Side-chain replacements in a nanobody modelled against bacterial transaldolase

The starting design was a 113-residue nanobody (VHH) that lay with its CDR2 alongside a strand of the target, a bacterial transaldolase. All structures and outcomes were computed rather than measured, with the effect of each replacement judged from how favorable the predicted interface appeared.

Target sequence: MKLIQDLAKAGVKQNVTALMTLEQVRDVTHALAHGPSAYISVFAGRIADTGCDPLSIMRDALTIMQPYAQLELIWASPRELLNVIQADEIGCHIITVTNDILKKLETIGKDLMEFSLETVKMFRSDAIAAGFELVISEEEAFV

Starting nanobody sequence: QVQLQESGGGLVQPGGSLRLSCAASGTPFRPNITGWYRQAPGKERELVASIGNRSFQVYAESVEGRFTISRDNVKNTLYLQMNSLKPEDTAMYYCRDVYDSSWGQGTQVTVSS

Residues are numbered sequentially along each chain, not by an antibody scheme. The backbones of binder Q57, Y59 and E61 formed hydrogen bonds with the target backbone at H93, I95 and V97, much as neighboring strands pair in a sheet. Binder F56 sat between target helix residues A87 and D88 and the stretch from C92 to I95, while binder R54 formed a salt bridge with D88. From the framework, L47 touched target L102 and E64 touched target T96. Each step modified the best design so far, called the parent, and every replacement was in the binder.

Step 1, Y59F/Y99L, was predicted to be deleterious. In the parent, Y59 of CDR2 rested against target I94, whereas Y99 of CDR3 had no consistent contact. The variant lost a hydroxyl at the first position and an aromatic ring at the second, and it could not be placed reliably on the target. This step alone did not show which loss mattered, and the parent was retained.

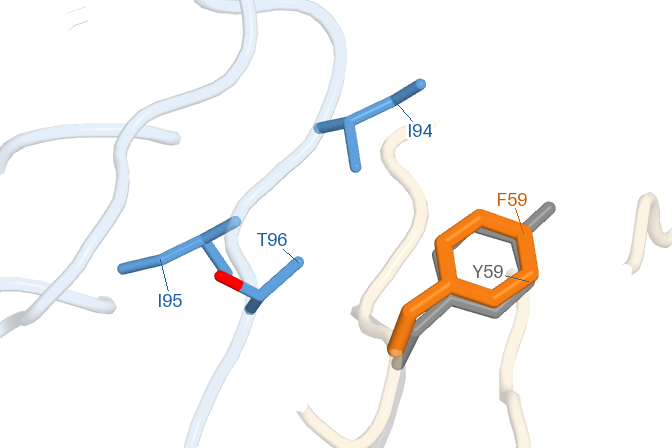
Y59F near target I94, I95 and T96, with the old side chain in gray, the new one in orange and target residues in blue. Dashes in these pictures mark polar contacts in a single prediction; the text counts only contacts that most of the models share.

In step 2, F56W/Y59N made the modelled interaction much weaker. No dependable binding arrangement emerged, and the pair was discarded. Tryptophan may have been too large for the space that F56 filled between target A87 and I95, and asparagine offered little nonpolar surface to target I94. Either could account for the result.

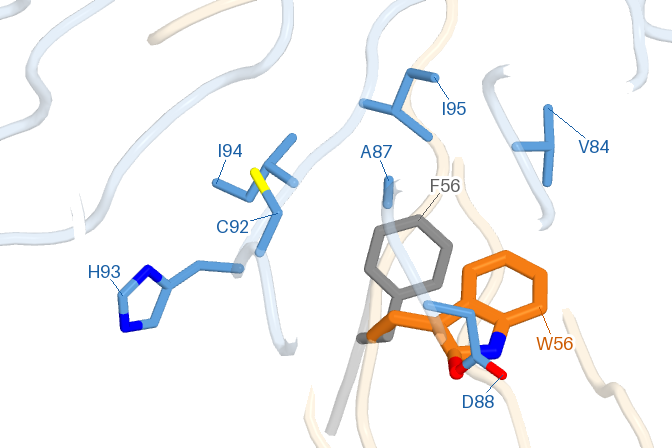
F56W among target V84, A87, D88 and C92 to I95.

With Q57V/V58T in step 3, predicted binding was greatly reduced. Both CDR2 residues had run along the target strand, Q57 against I94 and V58 against I95 and V97. Threonine resembles valine in shape but would bring a hydroxyl to that nonpolar surface, while valine at position 57 lacks the reach and polarity of glutamine. The variant's placement was uncertain, and it was dropped.

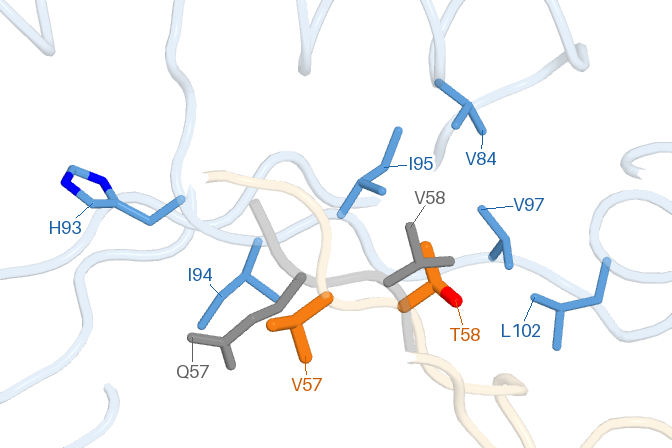
Q57V/V58T beside target H93, I94, I95 and V97.

The step 4 variant, G52L/Q57R, was predicted to bind more tightly. R57 preserved the backbone hydrogen bonds to target H93 and I95 and the contact with I94, and added a salt bridge to target E72. Also in CDR2, L52 grazed target V84, where glycine had made no consistent contact. Target D88 gained a hydrogen bond from binder N53 and lost its salt bridge with R54. The new charge pair at E72 was a plausible source of the gain, although neither replacement was tested alone. This variant became the parent.

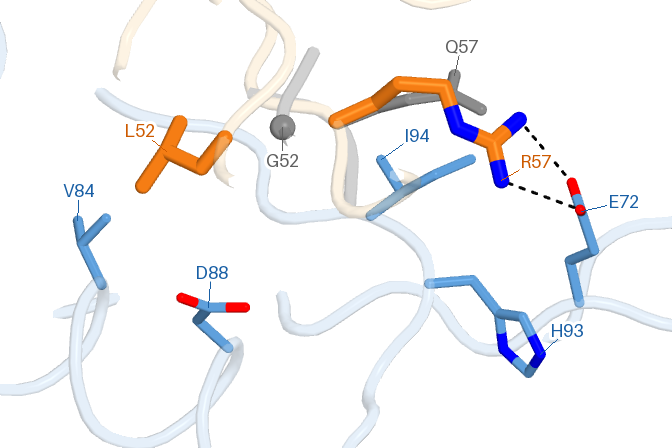
G52L/Q57R with target E72, V84, D88, H93 and I94.

Step 5 introduced F56Y/Y99E, which was expected to hurt severely and was not kept. Tyrosine added a hydroxyl to a ring that had been closely surrounded by target residues, and glutamate put a negative charge in CDR3. Burying a hydroxyl without a partner is generally costly, but the complex was too uncertain to establish that as the cause.

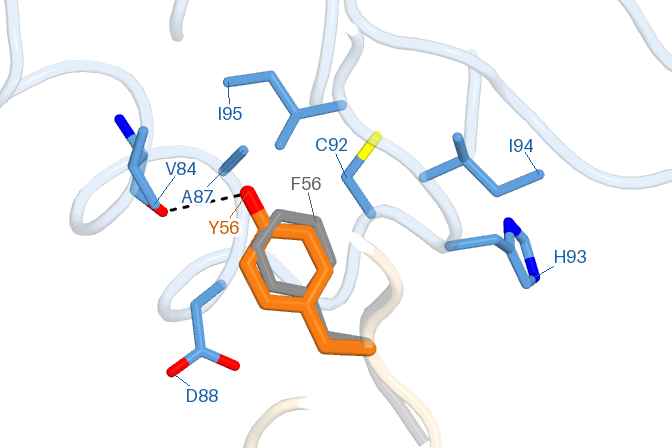
F56Y with target V84, A87, D88 and C92 to I95.

F56W/R57E, in step 6, was predicted to be strongly deleterious. Glutamate would replace the salt bridge to target E72 with an encounter between like charges, and tryptophan again added bulk between the target helix and strand. Repulsion and crowding were both possible, as no credible placement was available to distinguish them. The parent stayed as it was.

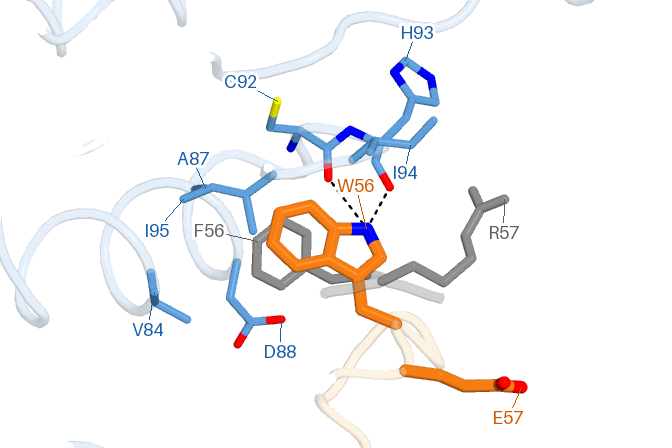
F56W/R57E near target A87, D88, H93, I94 and I95.

In step 7, T34M/V98I improved predicted binding. Neither position 34 in CDR1 nor position 98 in CDR3 contacted the target consistently before or after the change, so the contacts did not explain the gain. The larger nonpolar side chains might have altered how the nanobody's own loops settled. Both replacements were carried forward.

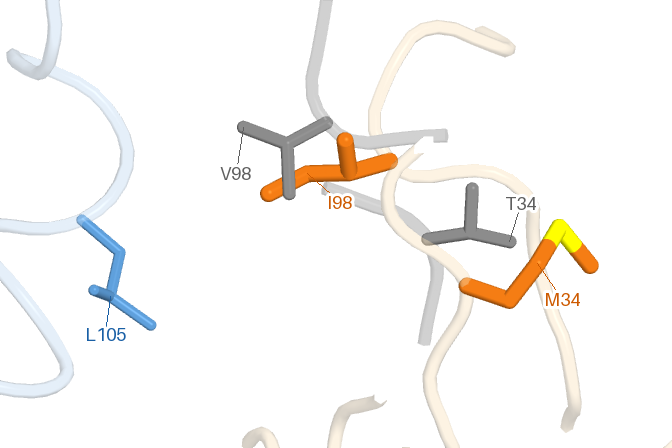
T34M/V98I shown with target L105.

The modelled interaction became far weaker with R57L/Y59S in step 8. Leucine could not reproduce the salt bridge between R57 and target E72, and serine was probably too small to cover target I94 as Y59 had. Although both residues can still make backbone hydrogen bonds, the variant had no well-defined position on the target and was set aside.

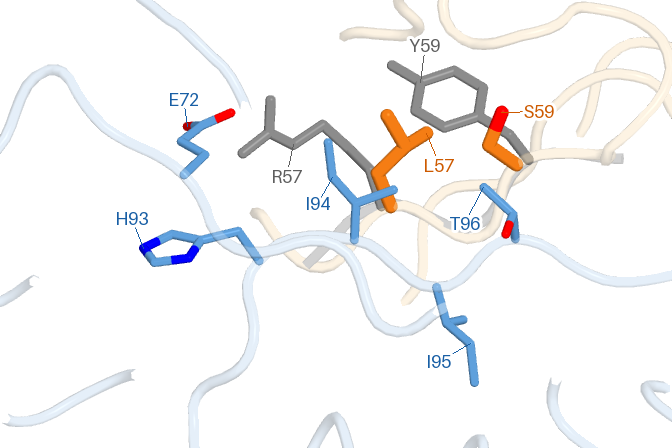
R57L/Y59S alongside target E72 and H93 to T96.

Step 9 combined N53I/F56H, and the variant was predicted to bind much more weakly. Isoleucine removed the amide of CDR2 residue N53, which had been hydrogen bonded to target D88. Histidine put a more polar ring where F56 had met target A87, I94 and I95. The complex could not be modelled with confidence, and neither replacement was kept.

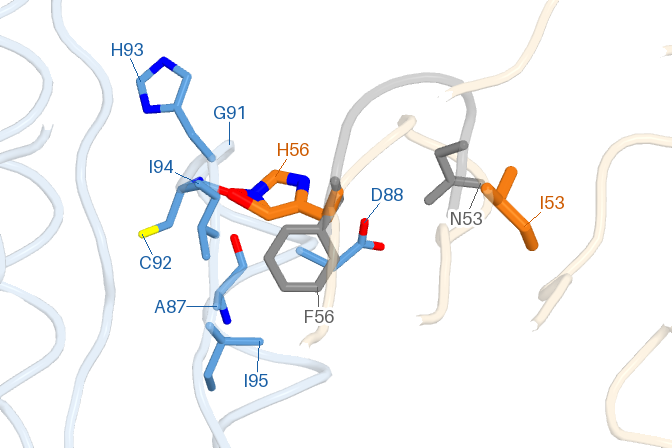
N53I/F56H near target A87, D88 and G91 to I95.

Y59F was tested alone in step 10 and was predicted to be neutral. Phenylalanine maintained the contact with target I94 and the backbone hydrogen bonds to I95 and V97, so the hydroxyl appeared dispensable. This pointed to Y99L as the likelier cause of the loss in step 1, although the parent had changed in between. Y59 was retained.

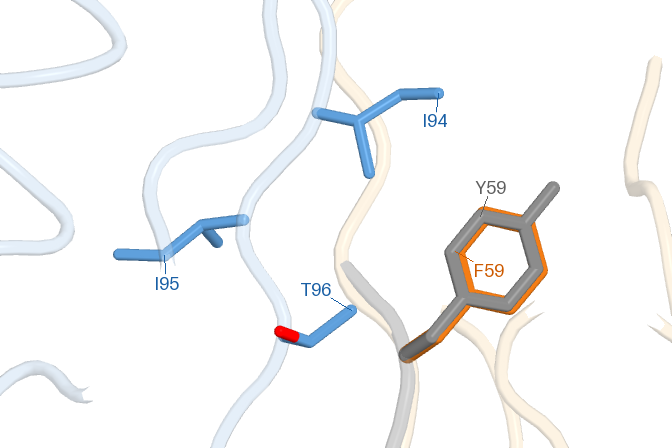
Y59F beside target I94, I95 and T96.

In step 11, F56I/Y59M left predicted binding essentially unchanged. I56 touched the same target residues as F56, suggesting that the site did not require an aromatic ring. M59 kept the backbone hydrogen bonds but no longer leaned on target I94. Elsewhere, binder I98 reached target E106, and binder N53 lost its hydrogen bond to D88. Small gains and losses may have cancelled, and the parent was not replaced.

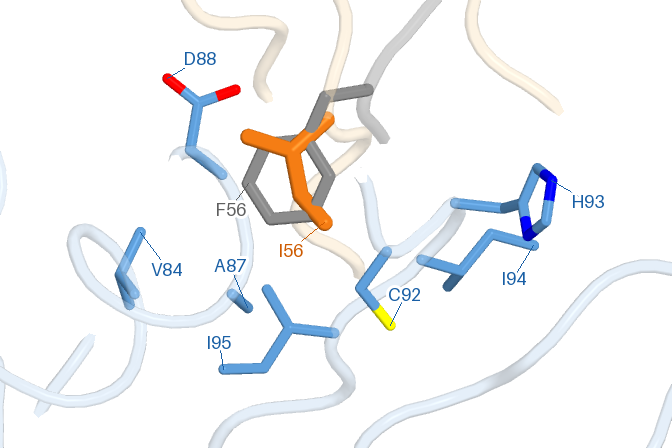
F56I among target V84, A87, D88 and C92 to I95.

The single replacement V58Q in step 12 was predicted to be highly deleterious. Valine had nestled against target I95 and V97, whereas the glutamine variant found no reliable placement and was discarded. A longer, polar side chain was probably a poor match for this hydrophobic patch. That reading also fitted step 3, where a polar residue at position 58 accompanied a large loss.

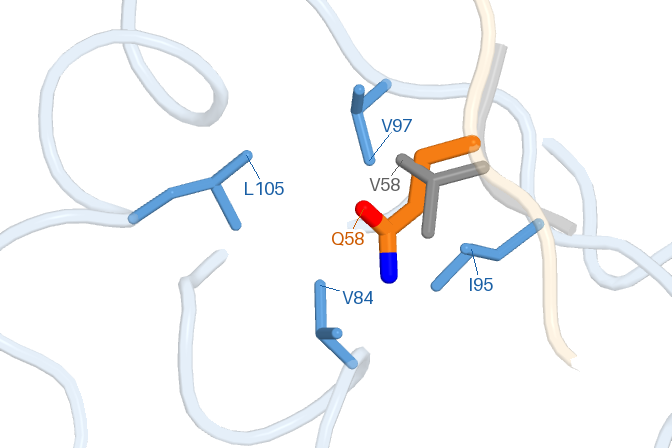
V58Q with target V84, I95, V97 and L105.

Step 13, F56L, was predicted to be beneficial. Leucine kept every target neighbor of phenylalanine and added V84, and its backbone formed a hydrogen bond with target D88. Binder L52 and R54 also settled against D88, while the hydrogen bond from N53 was lost. The smaller, branched side chain may have let this part of CDR2 fit the target helix more closely. The variant became the parent.

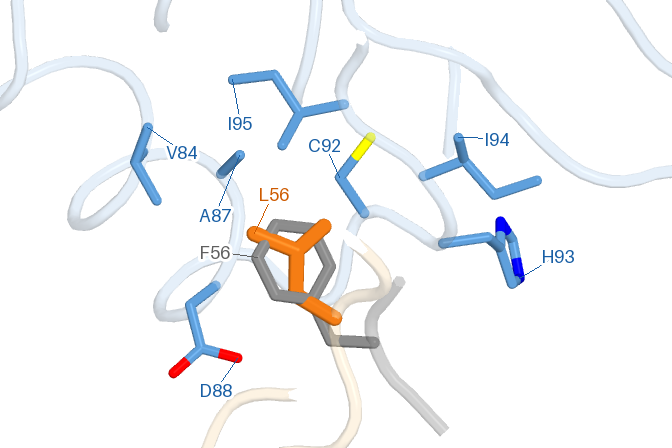
F56L among target V84, A87, D88 and C92 to I95.

R54A/R57H reduced predicted binding in step 14. In this parent, R54 lay against target D88 and E89 and once again formed a salt bridge with D88, but alanine made no lasting contact. H57 held the backbone hydrogen bonds while losing the salt bridge to target E72 and the contact with I94. Binder L56 also drew away from target C92 and H93. The missing charge pairs probably contributed, though their effects could not be separated, and both arginines were retained.

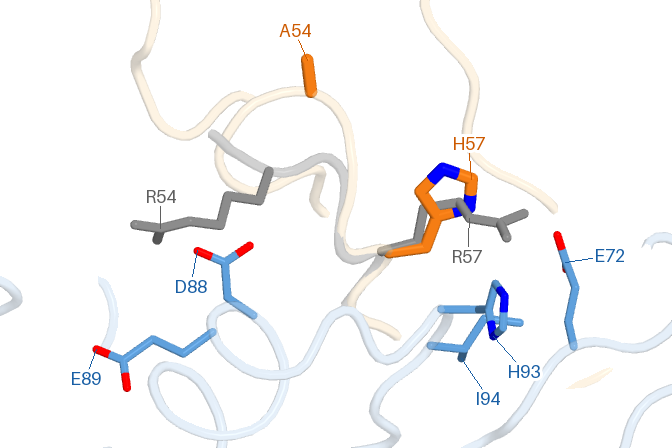
R54A/R57H with target E72, D88, E89, H93 and I94.

With I33L/N53P in step 15, the modelled interaction stayed about as strong as before. In CDR1, I33 had only brushed target I108, and leucine made similarly faint contact with L105 and I108. Proline gave up the marginal contact between N53 and target D88. Both positions seemed peripheral in this parent, which remained in place.

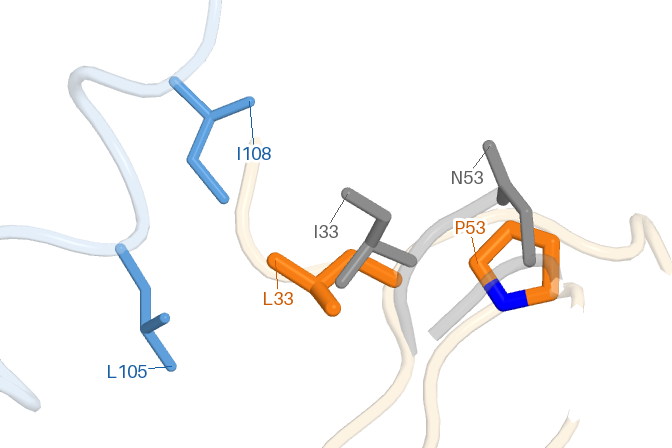
I33L/N53P shown with target L105 and I108.

Step 16, Y59H/I98T, was expected to hurt. H59 preserved the backbone pairing and the contact with target I94. I98 had by now come to rest against target L105 and E106, and threonine lost these contacts. At target D88, binder N53 gained contact and a hydrogen bond as R54 lost its close packing, and binder L56 lost touch with target H93. Reduced nonpolar contact at position 98 was a reasonable explanation, but a cost from histidine could not be excluded. The pair was not adopted.

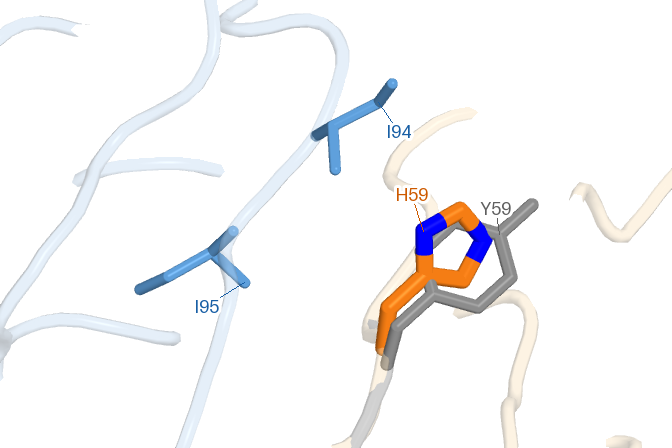
Y59H next to target I94 and I95.

The best design overall came from step 13 and carried T34M/G52L/F56L/Q57R/V98I. It was predicted to bind far more tightly than the starting design, with moderate confidence in the modelled interface. Its CDR3 also engaged the target, through I98 and through Y99, which lay against E106 and formed a hydrogen bond with the backbone of I108.

Final nanobody sequence: QVQLQESGGGLVQPGGSLRLSCAASGTPFRPNIMGWYRQAPGKERELVASILNRSLRVYAESVEGRFTISRDNVKNTLYLQMNSLKPEDTAMYYCRDIYDSSWGQGTQVTVSS

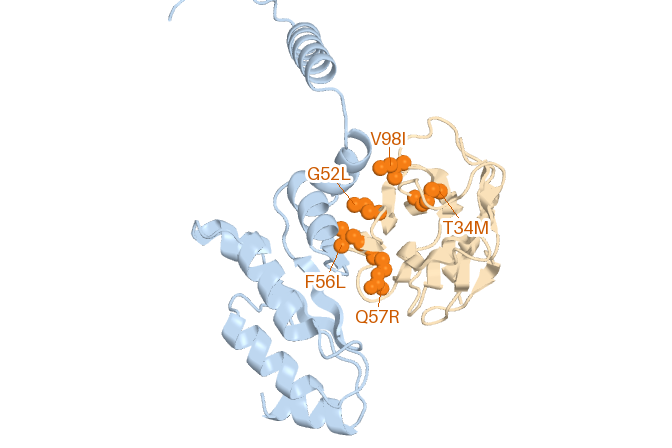
The whole final complex, with the target in pale blue, the binder in pale orange and side chains that differ from the start as orange spheres.

Against this target, the predictions favored a binder whose backbone at positions 57, 59 and 61 paired with target H93, I95 and V97, with side chains suited to the surrounding surface. The clearest preferences, each supported by a single replacement, were leucine over phenylalanine at binder position 56, between the target helix and strand, and valine over glutamine at 58, against I95 and V97. Paired replacements supported arginine at 57 facing target E72 and, less directly, arginine at 54 near D88 and isoleucine at 98 beside L105. L52 and M34 accompanied gains without being isolated. Position 59 accepted tyrosine, phenylalanine and, alongside F56I, methionine, suggesting a preference for a sizeable, mostly nonpolar side chain.

The predictions argued most directly against a polar residue at binder position 58. They also disfavored variants with tryptophan or a polar ring at 56, an acidic or aliphatic residue or histidine at 57, a smaller polar residue at 59, or a replacement of Y99, although each of these was seen only together with another change.